# A nanobody interface on an enterococcal ThiS family protein

The surface this nanobody covers on its target, a ThiS family protein from Enterococcus, is a patch of largely hydrophobic strands, bordered by a polar loop and the C-terminal tail.

Target sequence: MMDINYLGKKQSFKISNLGEAINNLKGTDEDFKKAFFDQQEELKWNTVFVVNENVVEKNQIFSKELSEDSEVIVLLQLSGG

Starting nanobody sequence: QVQLAETGGGLVQPGGARTLSCAASESISDDFNTGWYRQAPGKPRELVAEIKRKGTTNYGDSLKGRFTISRDNAANTVNLQMNNLAPEDTALYYCNAIVITDIYFTYYWGQGTQVTVSS

The predicted pose of the binder on its target:
């Protein structure tokens, strides 16, 4: 079961593909959609996915397969200076 | 906002050793990641060593036996011990920190310290 942490809340999925879980949240959680998707309904360029302390490469996000009990954190990237 | 300042660079003879230190202006104990990168002229920046919040370390290829990263949370420093230096190690060495605050993933970089190994 995949746990996705975002905006201070957590949702659990029996989905193993990260892209499928992201699309599920996009369709069911308006706050998730507003935070991480642009006006073209594409993932914002500065969205970061961390899986078990590792950043998922941007070109691998929608194809990433995760093991059971994976922890995913969804963040927005900023440059601190 | 975190400011990072590298020290310890300079000219070193082949086979020599050097310790680089990175001082942070704020606590680094909860940083997602801290580490050292290097960039030689005309080459891309590459990972040297990193230490994650939980203490897991990672090293660039073939550097683990020669280079050691350590973190001193009380002093807010991340240190890189470099041994058996070779001309190939000549580069500008950068300190890096990654901080997660609320929903934000923020990178901080130092200005770099030059290490030059004489040929």
């Amino acid at each position: 079961m995949m746990d996705i942490n975002y905006l201070g809340k957590k949702q659990s999925f029996k989905i193993s593909n990260l892209g499928e879980a992201i699309n599920n949240l996009k369709g069911t959680d308006e706050d998730f959609k507003k935070a991480f998707f642009d006006q073209q309904e594409e993932l914002k360029w500065n969205t970061v996915f961390v899986v078990n302390e590792n950043v998922v490469e941007k070109n691998q996000i929608f194809s990433k397969e995760l093991s059971e009990d994976s922890e995913v954190i969804v963040l927005l990237q900023l440059s601190g200076g | 906002q975190v400011q990072l300042a590298e020290t310890g660079g300079g000219l070193v003879q082949p086979g020599g050793a050097r310790t680089l230190s990175c001082a942070a202006s704020e606590s680094i104990s909860d940083d997602f990641n801290t580490g050292w990168y290097r960039q030689a002229p005309g080459k891309p920046r590459e990972l040297v060593a990193e230490i994650k919040r939980k203490g897991t370390t990672n090293y660039g290829d073939s550097l683990k036996g020669r280079f050691t990263i350590s973190r001193d949370n009380a002093a807010n420093t991340v240190n890189l011990q470099m041994n058996n230096l070779a001309p190939e190690d000549t580069a500008l060495y950068y300190c890096n920190a990654i901080v997660i605050t609320d929903i934000y993933f923020t990178y901080y970089w130092g200005q770099g310290t030059q290490v030059t190994v004489s040929s």

Numbering is sequential along each chain and follows no antibody scheme. All structures and effects on binding are computed, not measured.

In the starting model, the binder's CDR3 runs alongside the target, forming backbone hydrogen bonds with its Leu76, Leu78 and Gly80. CDR1 reaches the target's Val50 and Glu53, and CDR2 meets its Glu53 and Asn54. Each variant applies one or two swaps to the best design so far and is compared with it.

## CDR3 and CDR1 along the target's strands

Y107N, in CDR3, has a neutral predicted influence on binding and is not kept. The binder's Tyr107 lies against the target's Gln77 while its backbone bonds to Leu78 and Gly80. Asparagine gives up the Gln77 contact but retains the bonds, suggesting that the ring contributes little.

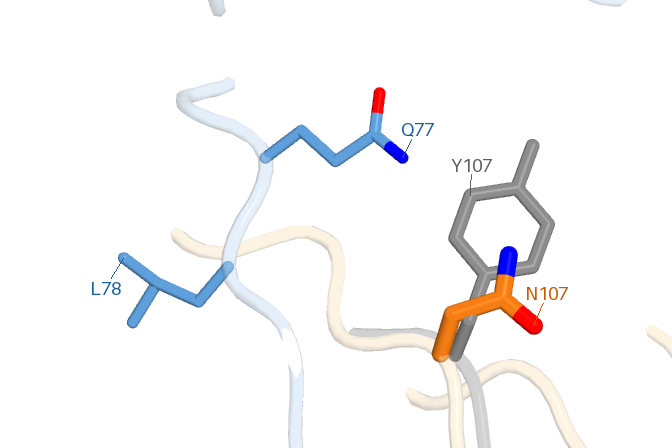
Y107N beside the target's Gln77 and Leu78, with the old side chain in gray, the new one in orange and target residues in blue. Throughout, dashed lines are the polar contacts of just the one model drawn; the text counts only contacts that most of the models share.

For the I100L variant, also in CDR3, we would expect far weaker binding than for the best design so far. The binder's Ile100 rests against the target's Leu75; with leucine, the complex cannot be placed reliably. The two residues are isomers, so shape probably matters here beyond hydrophobicity.

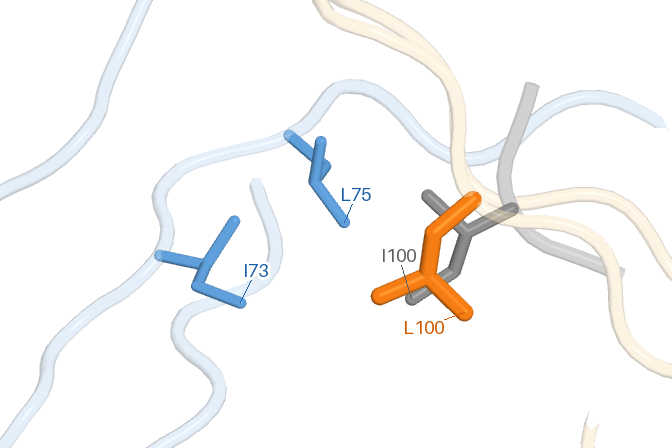
I100L with the target's Ile73 and Leu75.

Pairing I100M with Y104L in CDR3 brings a large predicted loss of affinity. The swaps alter both the isoleucine on the target's Leu75 and the tyrosine spanning its Leu76 and Leu78. The binding geometry becomes uncertain, and neither swap can be blamed individually.

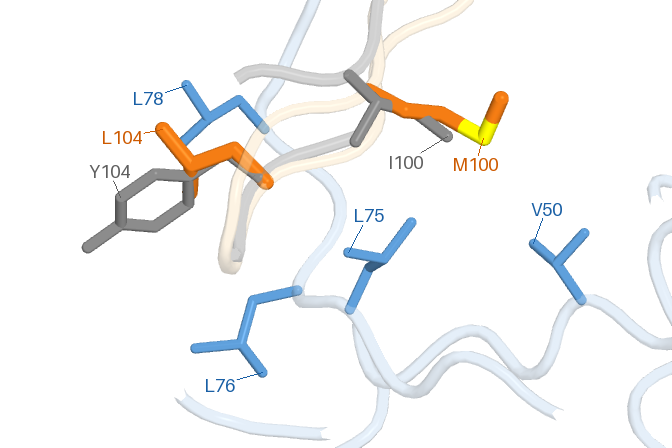
I100M and Y104L with the target's Val50, Leu75, Leu76 and Leu78.

In silico, the affinity of the CDR1 variant F32Y declines steeply. The binder's Phe32 touches the target's Val50 and Glu53, whereas the tyrosine version finds no dependable orientation. The added hydroxyl may crowd the site or be buried without a partner.

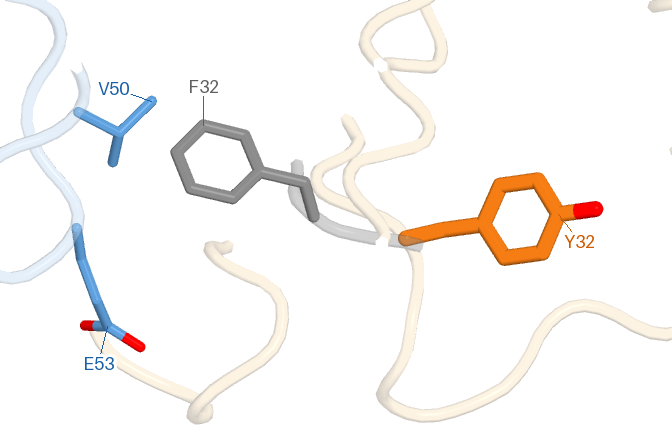
F32Y near the target's Val50 and Glu53, with the variant laid onto the earlier design's pose.

Judged against the best design so far, the I100W variant's modelled hold is looser. Tryptophan keeps the target's Leu75 and extends to Val50, Glu53 and Ile73. However, the binder's Phe32 loses Val50 and Glu53, and its Thr106 loses Leu78. The bulky indole seems to gain its contacts by displacing a neighbor.

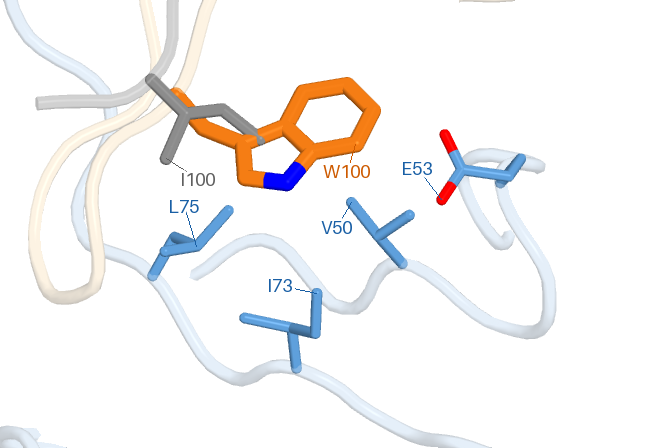
I100W among the target's Val50, Glu53, Ile73 and Leu75.

## The Glu53 loop and the C-terminal stretch

With K54L in CDR2, predicted affinity probably stays level, and the swap is not adopted. Leucine leans against the target's Glu53 just as lysine does. In this design, the lysine appears to contribute through its hydrocarbon stem more than its charge.

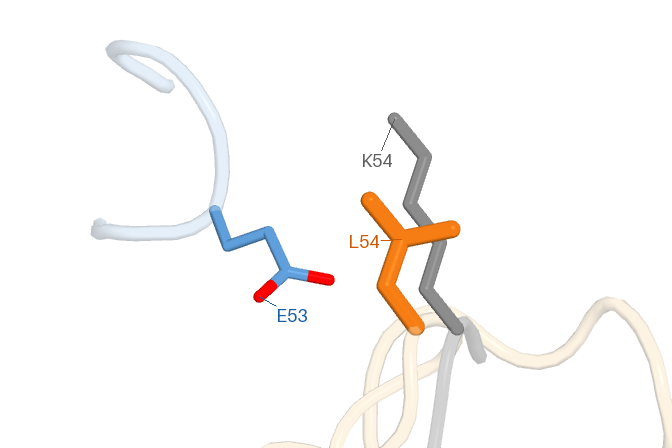
K54L beside the target's Glu53.

Y107T and Y108L together, at the end of CDR3, are predicted to disfavor binding. Thr107 only grazes the target's Gly80 and Gly81, losing the tyrosine's Gln77 contact and backbone bonds, while the contact at binder position 108 shifts from Gly80 to Gly81. The binder's Thr106 leaves Leu78, and its Lys52 loses a bond to Glu53. New links from its Lys54 to the target's Glu53 and Glu71 apparently do not compensate.

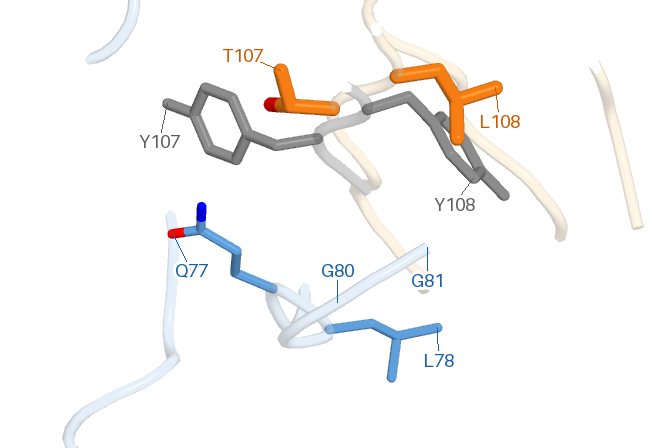
Y107T and Y108L with the target's Gln77, Leu78, Gly80 and Gly81.

For F105L, in the middle of CDR3, we would expect stronger binding, and this variant becomes the best design so far. Phenylalanine touches the target's Val48, Val50, Val55 and Leu75; leucine retains only Leu75, along with the backbone bonds to Leu76 and Leu78. The binder's Thr106 also eases away from Leu78, and its Tyr107 loses its backbone bonds. These thinner contacts do not explain the gain, though a smaller side chain may seat more comfortably.

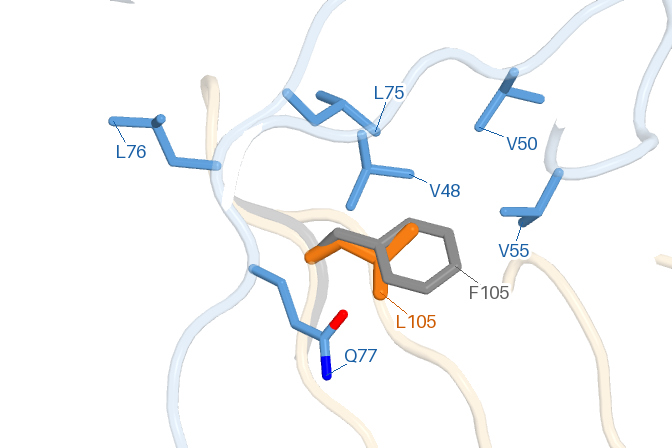
F105L with the target's Val48, Val50, Val55, Leu75, Leu76 and Gln77.

Combining F32G in CDR1 with T106I in CDR3 gives a predicted loss of affinity. Glycine abandons the target's Val50 and Glu53, while isoleucine settles against Leu78, which threonine only brushes. The binder's Asp102 also reaches Gly8, its Leu105 reaches Val48, and its Tyr107 bonds to Leu78 again. The emptied CDR1 site may outweigh these additions, but the swaps are not separated.

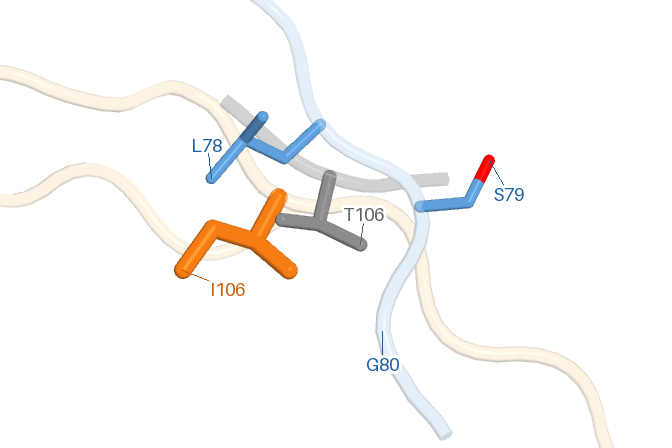
T106I with the target's Leu78, Ser79 and Gly80.

## The Leu75 to Leu78 segment

In silico, affinity falls sharply when I100V accompanies Y104R, and no trustworthy arrangement of the complex emerges. Valine shortens the side chain facing the target's Leu75, and arginine brings charge to the site over Leu76 and Leu78. Either could be responsible.

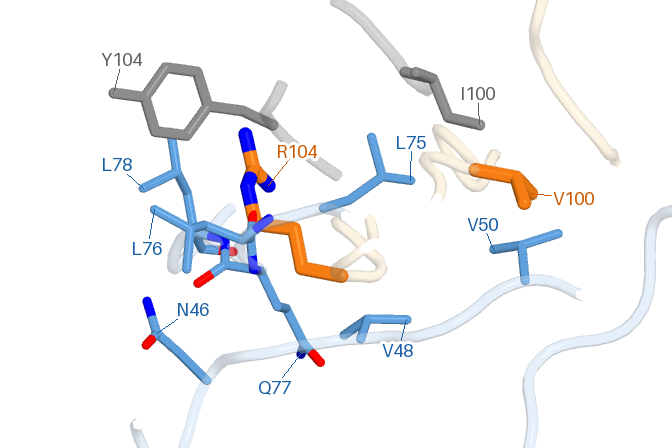
I100V and Y104R, laid onto the earlier design's pose, with the target's Asn46, Val48, Val50 and Leu75 to Leu78.

The Y104I variant's modelled hold is looser than that of the best design so far. The binder's tyrosine covers both Leu76 and Leu78 of the target, but isoleucine reaches only Leu78. A broad ring seems better suited to bridging the two leucines.

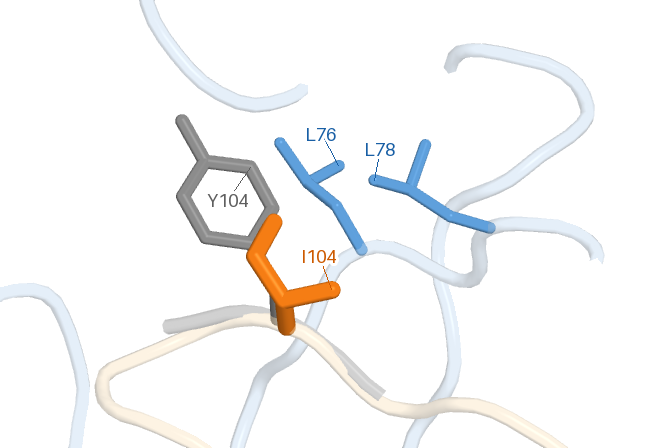
Y104I with the target's Leu76 and Leu78.

With T106A, predicted affinity probably sinks far below that of the best design so far, and the binder's placement becomes unclear. Its Thr106 merely skims the target's Leu78, Ser79 and Gly80, so contacts hardly account for this. Threonine may help hold CDR3 in an extended conformation, which alanine favors less.

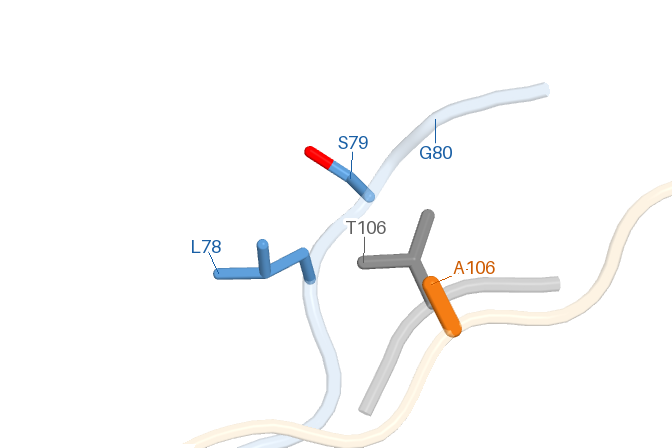
T106A near the target's Leu78, Ser79 and Gly80.

## The Val50 and Glu53 site

F32L in CDR1 together with D102G in CDR3 is predicted to favor binding, and both are carried forward. Leucine preserves phenylalanine's contacts with the target's Val50 and Glu53, and glycine, like aspartate, makes only glancing contact with Leu75. The contacts therefore leave the gain unexplained. A better fit at binder position 32, or less charge and more backbone freedom at 102, could each contribute.

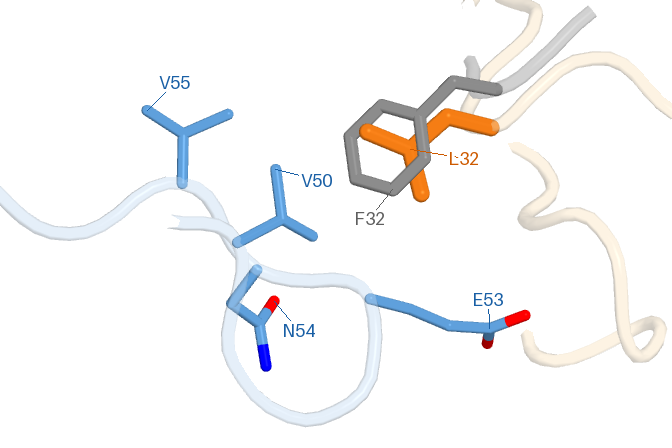
F32L with the target's Val50, Glu53, Asn54 and Val55.

For L32D with T106Y, we would expect much weaker binding. Aspartate disengages from the target's Val50 and Glu53, plausibly because a negative charge suits neither a hydrophobic neighbor nor an acidic one. Tyr106 gains a fuller contact with Leu78, and the binder's Lys54, Thr56 and Tyr108 pick up Glu71, Glu53 and Gly80, respectively. These do not rescue the pair, and the tyrosine's own effect is unresolved.

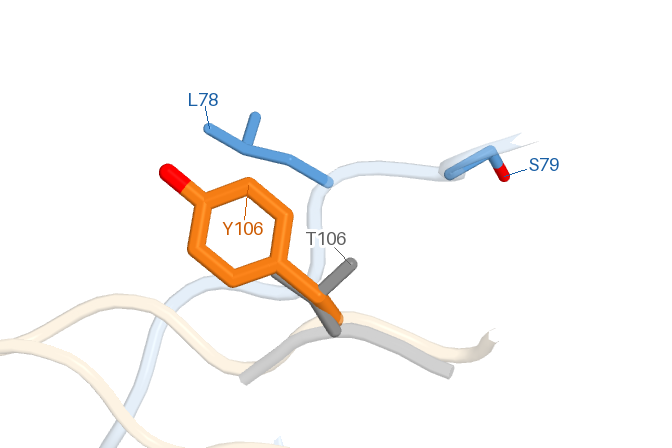
T106Y beside the target's Leu78 and Ser79.

L32N combined with K54P yields a predicted loss of affinity. Asn32 fails to hold the target's Val50 and Glu53. Pro54, which has no backbone amide hydrogen, loses lysine's backbone bond and side-chain contact with Glu53, and the binder's Lys52 also slips off that glutamate. Both CDR1 and CDR2 thus loosen around one target residue.

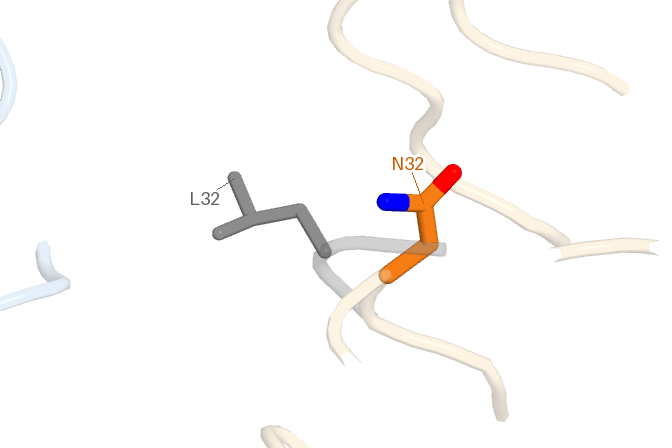
L32N, with the old binder laid onto the new pose and no target residue close enough to be drawn.

In silico, D31F in CDR1 plus K54R in CDR2 improves affinity, giving a new best design so far. Arginine keeps lysine's backbone bond and contact with the target's Glu53 and adds a salt bridge to it. Binder position 31 makes no lasting contact as either residue. The salt bridge is the visible candidate, but removing an aspartate from a binder that faces acidic residues could also help.

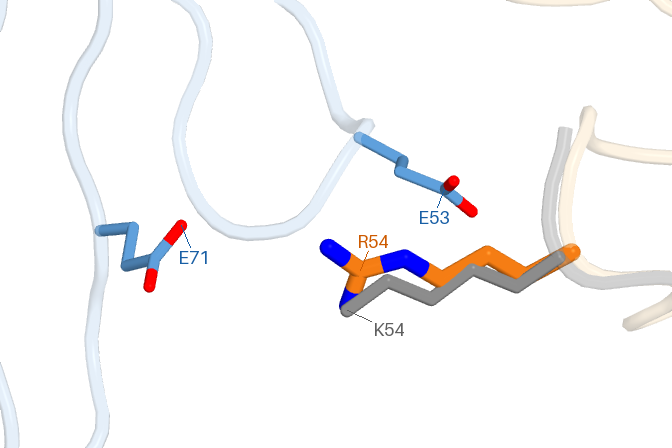
K54R with the target's Glu53 and Glu71.

## The CDR3 strand and its flanks

The Y104L variant's modelled hold is looser than that of the best design so far. Like isoleucine, leucine retains the target's Leu78 but lets go of Leu76. The shared pattern supports the inference that this position needs tyrosine's reach.

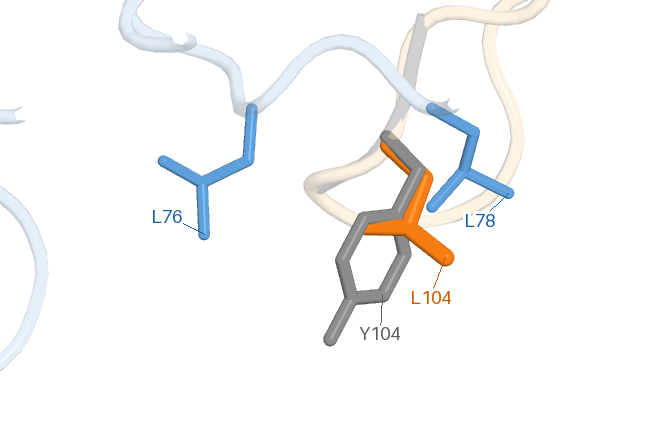
Y104L with the target's Leu76 and Leu78.

With I100F and I103E, predicted affinity probably drops a long way, and the complex has no convincing geometry. The binder's Ile103 normally sits against the target's Leu7 and pairs its backbone with Leu76. Glutamate would bring charge to that nonpolar spot, while phenylalanine may crowd the Leu75 site; their shares cannot be separated.

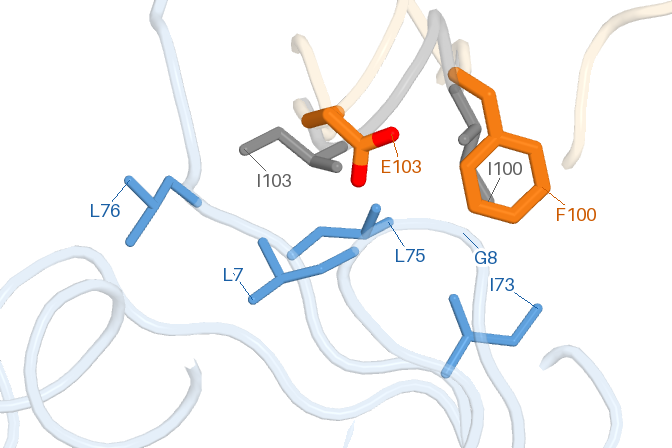
I100F and I103E with the target's Leu7, Gly8, Ile73, Leu75 and Leu76.

R54K together with T106N has a neutral predicted influence on binding and is not retained. Lysine forfeits the salt bridge to the target's Glu53 but keeps the other contacts there. Asparagine hydrogen-bonds to the side chain and backbone of the target's Ser79, and the binder's Leu105 gains Gln77. A loss and a gain may cancel, or both may be minor.

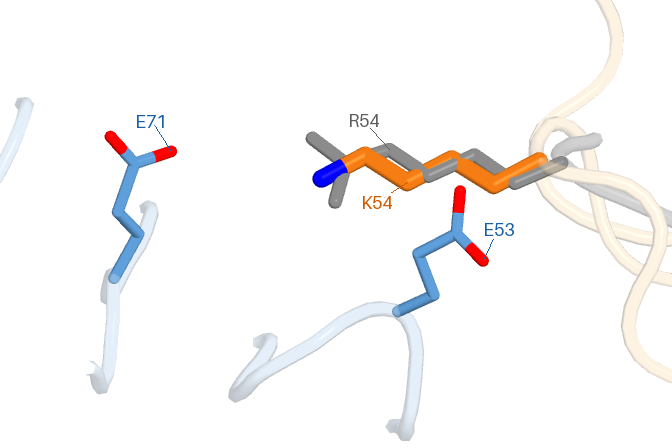
R54K with the target's Glu53 and Glu71.

## The interface as a whole

The best design overall carries D31F, F32L, K54R, D102G and F105L. It is predicted to bind far better than the starting nanobody, with a confidently modelled interface.

Final nanobody sequence: QVQLAETGGGLVQPGGARTLSCAASESISDFLNTGWYRQAPGKPRELVAEIKRRGTTNYGDSLKGRFTISRDNAANTVNLQMNNLAPEDTALYYCNAIVITGIYLTYYWGQGTQVTVSS

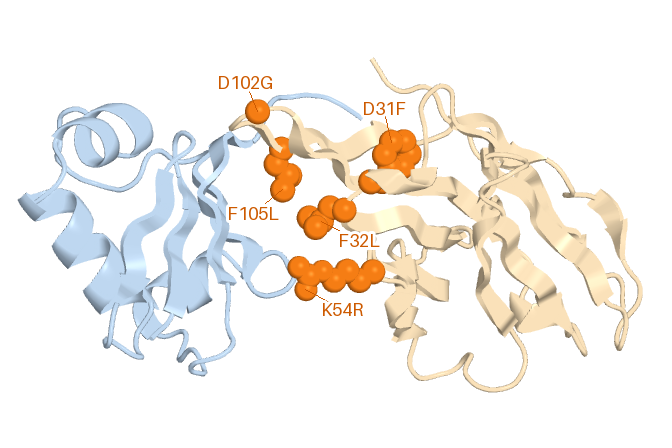
The whole final complex, with the target in pale blue, the binder in pale orange and side chains that differ from the start as orange spheres.

The predictions favor a CDR3 whose backbone, at binder positions 103 and 105, pairs with the target's Leu76 and Leu78, surrounded by closely fitting hydrophobic side chains. These are isoleucine at 100 against Leu75, isoleucine at 103 against Leu7, tyrosine at 104 across Leu76 and Leu78, and leucine in preference to phenylalanine at 105, by Val48 and Leu75. Binder position 106 appears to suit threonine or possibly asparagine, while the ring at 107 is dispensable, at least in the starting design.

At the target's Val50 and Glu53, the predictions favor leucine or phenylalanine at binder position 32. The binder's Lys52 bonds to Asn54, and arginine at binder position 54 can form a salt bridge with Glu53, though its separate benefit is unproven. The same caution applies to Phe31 and Gly102.

The changes to avoid in the binder are replacing Ile100, even with leucine, shrinking Tyr104 to an aliphatic residue, and placing tyrosine at 32 or alanine at 106. Glycine or polar residues at 32, proline at 54 and charges at 103 or 104 also look unfavorable, although they appear only in paired swaps. On this surface, predicted affinity seems to depend more on the fit of a few side chains than on adding contacts.